# Fitting a minibinder to a Spo0A homolog

An arginine, with its long greasy stem and charged tip, sits on a helix beside a patch of leucines in our target, a clostridial homolog of Stage 0 sporulation protein A (possibly a single domain of it).

Target: MENPEQNAPLVLIVEDNPANMRLVCDLLHVHGFRILRAFNALEALKIIRHNPPDLILIDISLKGMDGLSLVKLLKTNPATKNIPIIALTAHAMKQTEEDAYAAGCQGFIVKPINTRSFPSQLREFLSGKHSK

Starting minibinder, 66 residues: SREELVAEAEEDLEELGWFIGHGKKDILRLIKKGGRKAKRKARSLIRVIRKFSKVAADVLENVANN

Backbone model:
């Protein structure tokens, strides 16, 4: 790549817990991703409108039906519906996974993340290899 | 203050309107038009707005109830 920073994937992380946000941001930054951070759904919408990311990570595990509402809204808008959205959660219940896919998520990852595989998982979603 | 809440609501409605496809003016027109279909549409839009901004939804509901 001629200029890795210019061509680096832009990932928006939506997470209300600062420690969780820092962990994911630091990991992805070291692996060559550009990062946008949103601590709630409305902040995420403002960022997406003005700086559309290549991929969105949304933590849906905390009290957060707002996370799935954000997914549904983004997937109904023609300007944003094609951005891959990956759900993160501490809850591995089958209903939670079904709800995430029904809302339009392309992927579902249970925390704690695997720090060795997580960056390559995201690159696979960006390339479309995880599409069904 | 009321002025700060109204300003916050205006900003939120601008942002949400872009994503929802219905801005403040569209929703106010539905409220003013009245009738069963227009009221159902307005309430549906306000429900979506409330998921993201309580202050914006409250301002719209206050107009709808007056």
């Amino acid at each position: 790549m001629e200029n890795p920073e210019q061509n680096a994937p832009l990932v928006l992380i939506v997470e209300d817990n600062p420690a969780n946000m820092r962990l994911v941001c630091d990991l992805l930054h070291v692996h060559g991703f550009r990062i946008l951070r949103a601590f709630n759904a409305l902040e995420a919408l403002k960022i997406i409108r003005h700086n559309p990311p290549d991929l969105i990570l949304i933590d849906i595990s905390l009290k957060g039906m707002d996370g799935l509402s954000l997914v549904k809204l983004l997937k109904t808008n023609p300007a944003t519906k094609n951005i891959p959205i990956i759900a993160l959660t501490a809850h591995a219940m089958k209903q939670t996974e079904e709800d995430a896919y029904a809302a339009g998520c392309q992927g579902f990852i249970v925390k704690p993340i695997n720090t060795r595989s997580f960056p390559s998982q995201l690159r696979e979603f960006l390339s479309g290899k995880h599409s069904k | 203050s009321r002025e700060e809440l109204v300003a916050e609501a205006e900003e939120d409605l601008e942002e949400l309107g872009w994503f929802i496809g219905h801005g403040k003016k569209d929703i106010l027109r539905l409220i003013k038009k009245g009738g069963r279909k227009a009221k159902r549409k307005a309430r549906s839009l306000i429900r979506v707005i409330r998921k993201f901004s309580k202050v914006a939804a409250d301002v719209l509901e206050n107009v709808a109830n007056n």

Every structure here is computed, and each substitution's effect is inferred from those models, not measured. All substitutions are in the binder, and each mutant is compared with the parent sequence, the best design so far.

## Mutant 1

Is Leu16 to Tyr with Phe19 to Met predicted to strengthen or weaken binding?

Prediction: Weaken it greatly, with no reliable pose. In the parent, both sit on the binder's first helix: Leu16 against target Leu42, and Phe19 among target Leu45, Ile48, Arg49, Leu73 and Leu74. A flexible methionine may fill that hydrophobic pocket less well than a ring.

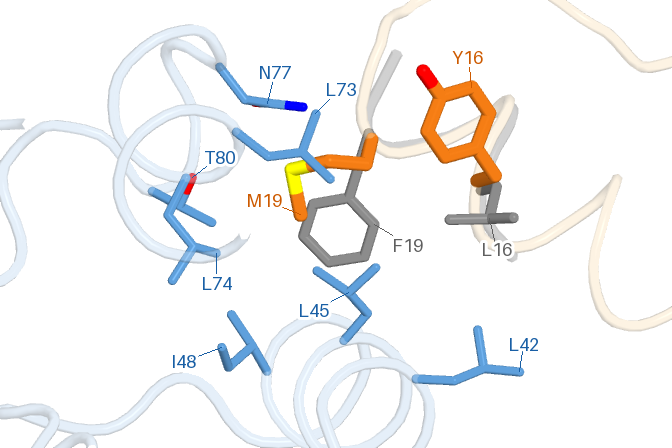
Phe19 to Met and Leu16 to Tyr near target Leu42, Leu45 and Leu73, with old side chains gray, new ones orange and target residues blue. Throughout, dashed lines are the polar contacts of just the one model drawn; a bond that most other predictions lack is treated as absent in the text.

## Mutant 2

Is the effect of Glu14 to Asp with Phe52 to Ile on affinity positive, negative, or null?

Prediction: Negative. Asp14 keeps the salt bridge to target Arg49. On the second helix, Phe52 spans target Ala41, Leu45, Ser69, Leu70 and Leu73, whereas Ile52 reaches only Leu42, suggesting that lost packing is the cost.

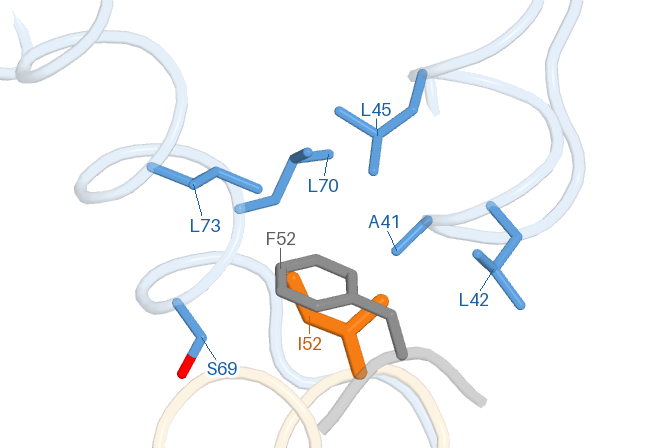
Phe52 to Ile near target Leu42, Leu45, Leu70 and Leu73.

## Mutant 3

Glu14 to Lys, Phe19 to Met and Ile20 to Glu: good idea or bad idea for binding?

Prediction: Bad idea; binding plummets, and the placement is uncertain. Lysine would face the like charge of target Arg49, the Phe19 ring is gone, and glutamate puts a charge where Ile20 grazes target Leu73. Any could contribute.

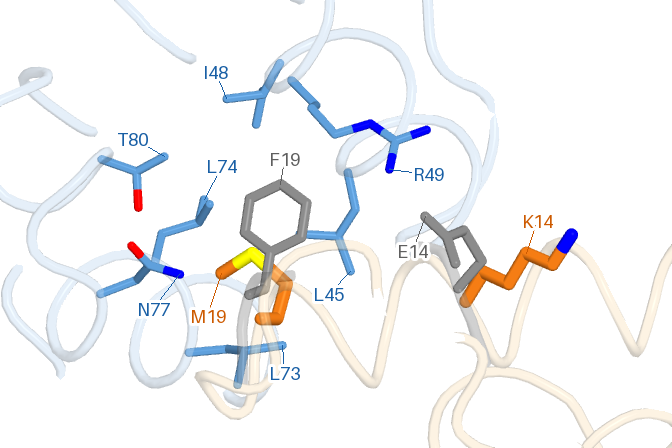
Phe19 to Met and Glu14 to Lys near target Leu45, Arg49 and Leu73.

## Mutant 4

Is Trp18 to Leu with Phe19 to His expected to strengthen or weaken binding?

Prediction: Weaken it sharply, leaving no dependable pose. The parent's Trp18 lies against target Arg49 and Ala79. Leucine offers less surface there, and histidine is probably too polar for the neighbouring pocket.

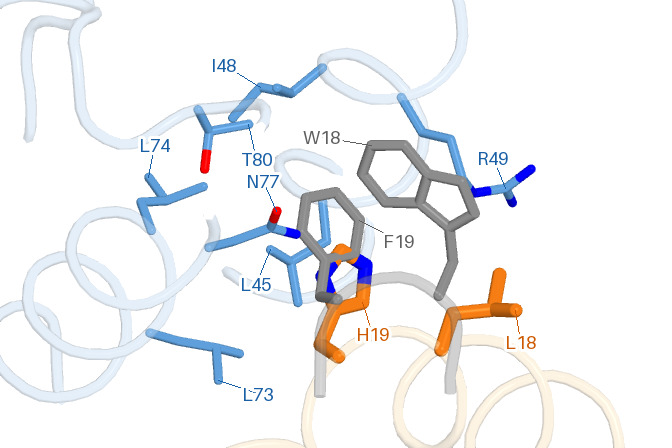
Phe19 to His and Trp18 to Leu near target Arg49, Leu73 and Asn77.

## Mutant 5

Is the effect of Asp12 to Phe with Glu15 to Asp positive, negative, or null for affinity?

Prediction: Strongly negative, with no trustworthy complex to inspect. Asp12 originally touches target Leu42, while Glu15 rests on target Lys46 and pairs with Arg49. Removing one acid and shortening another may suit this basic patch poorly.

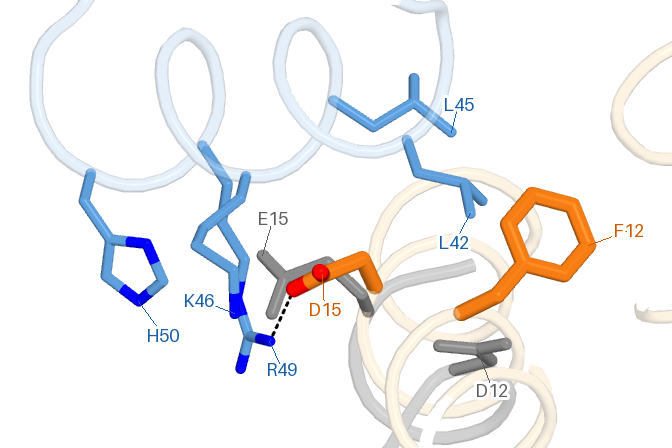
Glu15 to Asp and Asp12 to Phe near target Leu42, Lys46 and Arg49.

## Mutant 6

Glu15 to Val, Leu16 to Phe and Phe52 to Gln: good or bad for binding?

Prediction: Bad; binding falls steeply and no clear pose emerges. Valine cannot pair with target Arg49, phenylalanine adds bulk beside target Leu42, and glutamine brings a polar amide to the leucines around position 52.

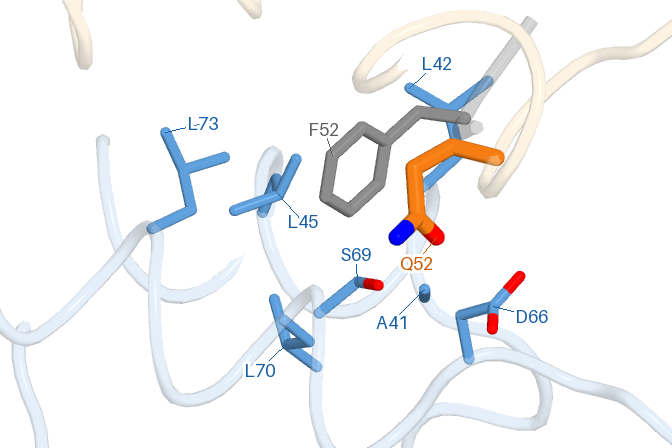
Phe52 to Gln near target Leu45, Leu70 and Leu73.

## Mutant 7

Are Asp12 to Ile, Glu14 to Lys and Trp18 to Asp predicted to strengthen or weaken binding?

Prediction: Weaken it greatly, with the docking unresolved. Target Arg49 loses both an acidic partner and an aromatic cover, a plausible cause, though the change beside target Leu42 may also matter.

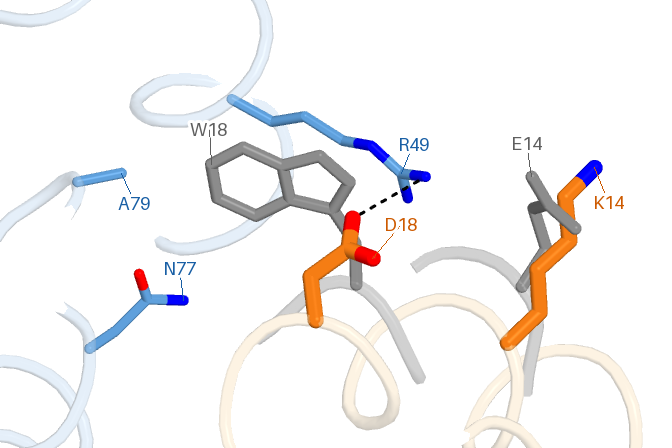
Trp18 to Asp and Glu14 to Lys near target Arg49, Asn77 and Ala79.

## Mutant 8

Is the effect of Glu11 to Gln with Ser53 to Ile on affinity positive, negative, or null?

Prediction: Strongly positive, and this becomes the parent sequence. Neither new residue holds a steady target contact, so the gain has no direct explanation. Binder Asp12 takes over Glu11's salt bridge to target Lys46. Binder Glu15 gains a hydrogen bond to target His50, and Trp18 meets target Asn77, whose backbone hydrogen bond with Phe19 disappears.

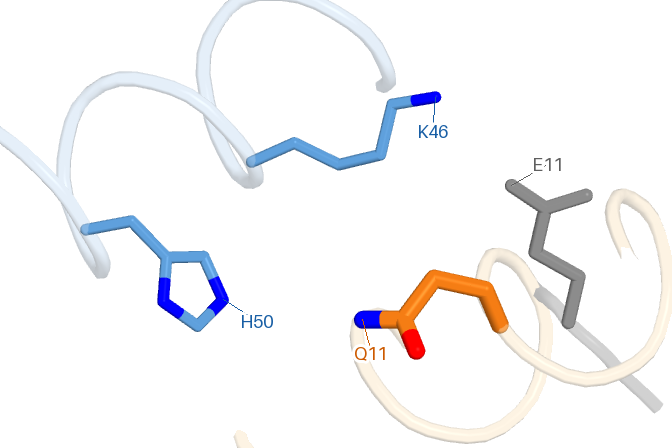
Glu11 to Gln near target Lys46 and His50.

## Mutant 9

Phe19 to Tyr with His22 to Ser: good idea or bad idea for binding?

Prediction: Bad idea; binding drops heavily, without a credible pose. Tyrosine adds a hydroxyl to the pocket, while serine may be too small to replace His22 against the target loop at Asn77 and Pro78.

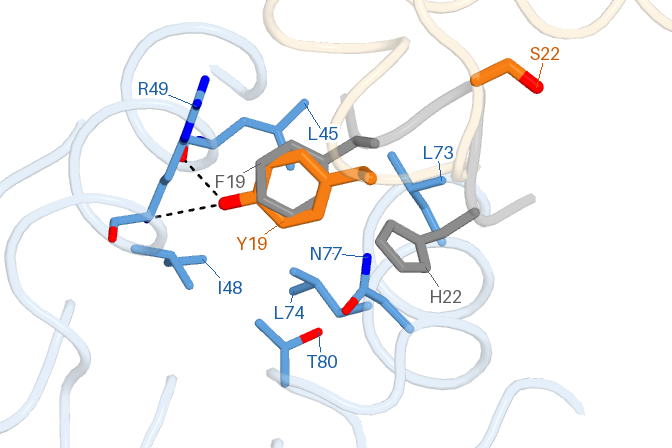
Phe19 to Tyr and His22 to Ser near target Leu45, Leu73 and Asn77.

## Mutant 10

Are Asp12 to Glu, Glu14 to Phe and Phe19 to Leu expected to strengthen or weaken binding?

Prediction: Weaken it severely, with no settled placement. Position 12 keeps its charge, but an acid near target Arg49 goes. Leucine is hydrophobic, yet may underfill the Phe19 pocket.

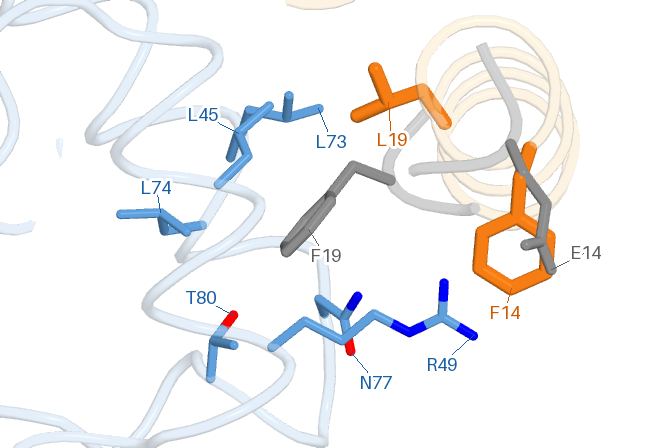
Phe19 to Leu and Glu14 to Phe, overlaid on the parent's pose near target Leu45, Arg49 and Leu73.

## Mutant 11

Is the effect of Phe19 to Tyr with Ser44 to Trp on affinity positive, negative, or null?

Prediction: About null, so the parent stays. Tyr19 loses target Leu74 but hydrogen-bonds to the backbone of target Leu45 and Arg49. Trp44 trades serine's hydrogen bond with target Lys72 for packing on Lys72, Ala102 and Ala103. Tyrosine can thus be accommodated, though tryptophan may mask a cost.

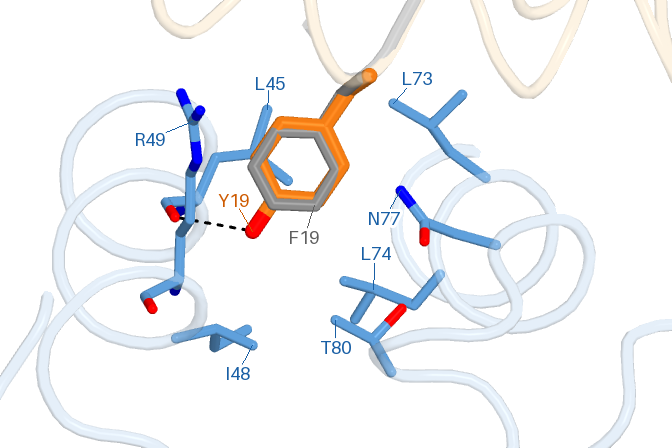
Phe19 to Tyr near target Leu45, Arg49 and Leu74.

## Mutant 12

Val48 to Asn, Phe52 to Tyr and Val55 to Ile: good or bad for binding?

Prediction: Bad; binding drops sharply and the pose is unreliable. Val48 normally rests on target Ser69 and Lys72, while Val55 only brushes target Leu42 and Met65. Burying new polar groups at 48 and 52 may be costly.

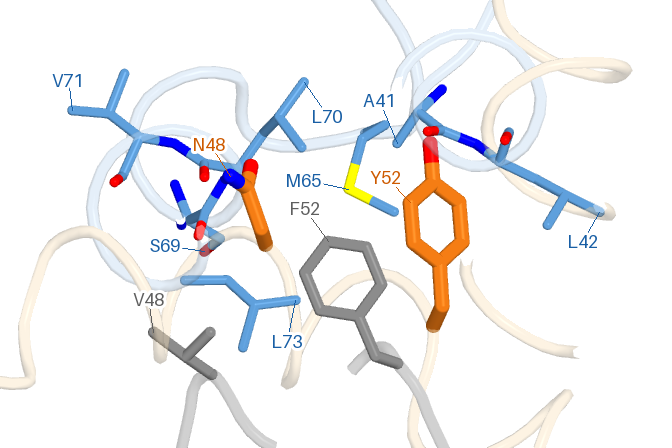
Phe52 to Tyr and Val48 to Asn, overlaid on the parent's pose near target Ser69, Leu70 and Leu73.

## Mutant 13

Is Asp26 to Glu with Val55 to Met predicted to strengthen or weaken binding?

Prediction: Strengthen it, and both carry forward. Glu26 touches target Thr76 as aspartate does. The longer Met55 packs against target Leu42 and Met65, plausibly helping even as binder Phe52 leaves target Ala41.

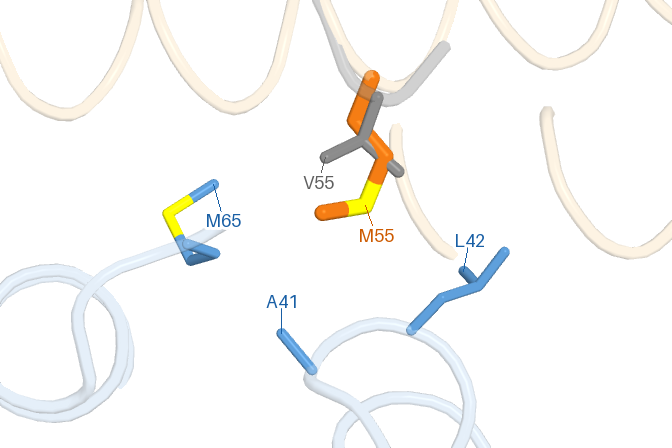
Val55 to Met near target Ala41, Leu42 and Met65.

## Mutant 14

Is the effect of Gln11 to Glu, Glu15 to Thr and Gly23 to Ala on affinity positive, negative, or null?

Prediction: Positive, giving a new parent sequence. The restored Glu11 hydrogen-bonds to target His50, replacing Glu15 in that role. Thr15 gives up the salt bridge to target Arg49 for a hydrogen bond and adds packing on target Leu45. Ala23 settles against target Thr76 and may steady the helix. The credit cannot be divided.

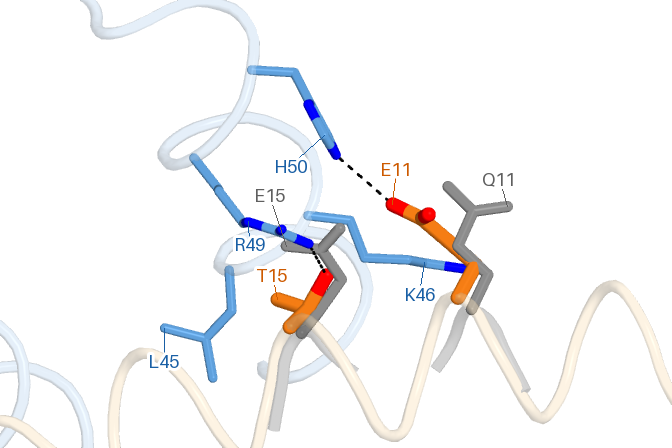
Glu15 to Thr and Gln11 to Glu near target Leu45, Arg49 and His50.

## Mutant 15

Glu14 to Ala, Thr15 to Phe and Leu16 to Gln: good idea or bad idea for binding?

Prediction: Bad idea; binding falls greatly. Ala14 loses the salt bridge to target Arg49, and Phe15 packs there without threonine's hydrogen bond. Gln16 puts a polar group against target Leu42 and Leu45. New contacts elsewhere apparently cannot compensate.

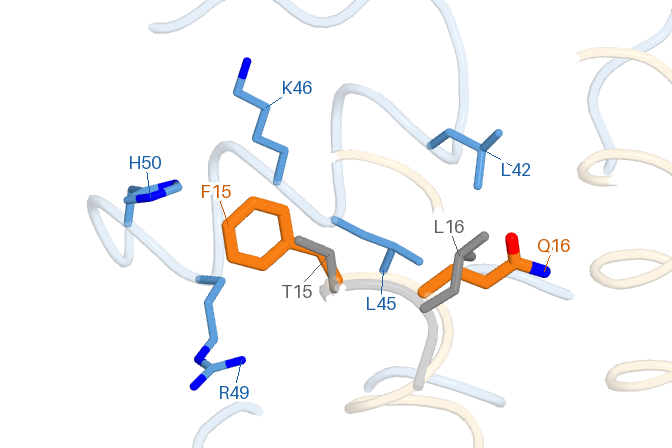
Thr15 to Phe and Leu16 to Gln near target Leu42, Leu45 and Arg49.

## Mutant 16

Is Thr15 to Glu with Phe19 to Tyr expected to strengthen or weaken binding?

Prediction: Weaken it, so the parent stays. Glu15 regains its salt bridge to target Arg49, and Tyr19 again bonds to the target backbone. However, position 19 loses target Asn77 and Thr80, and binder Ala23 leaves target Thr76, suggesting a looser fit along that edge.

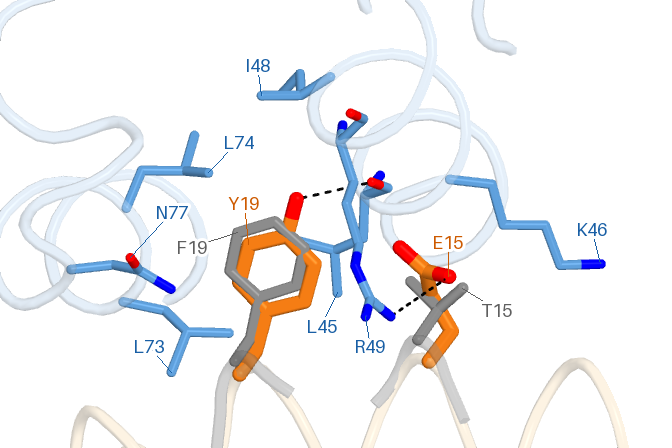
Phe19 to Tyr and Thr15 to Glu near target Leu45, Arg49 and Asn77.

## What the predictions favor

The best design is mutant 14, with a confidently modelled interface and far better predicted binding than the start. It carries Glu15 to Thr, Gly23 to Ala, Asp26 to Glu, Ser53 to Ile and Val55 to Met.

Final sequence: SREELVAEAEEDLETLGWFIGHAKKEILRLIKKGGRKAKRKARSLIRVIRKFIKMAADVLENVANN

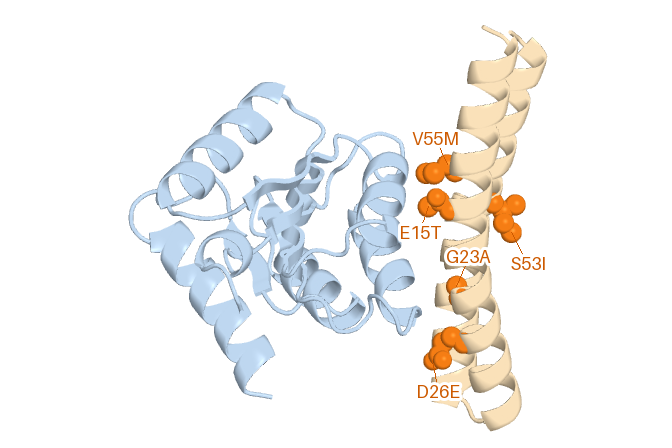
The final complex, with the target pale blue, the binder pale orange and side chains that differ from the start as orange spheres.

The predictions favor phenylalanines at binder positions 19 and 52, covering the target's hydrophobic patch around Leu45 and Leu73. Nonpolar Leu16 and Met55 flank them against target Leu42, and Val48 against target Leu73. Toward the target's Thr76 to Ala79 stretch, the favored binder offers Trp18, His22 and a small Ala23.

Along the target's Lys46, Arg49 and His50, the models favor acids at binder positions 8, 11, 12 and 14, with a compact hydrogen-bonding threonine at 15. Because substitutions come in groups, the cautions are provisional: avoid shrinking either phenylalanine, adding polar groups among the target's leucines, or facing its Arg49 with a positive charge.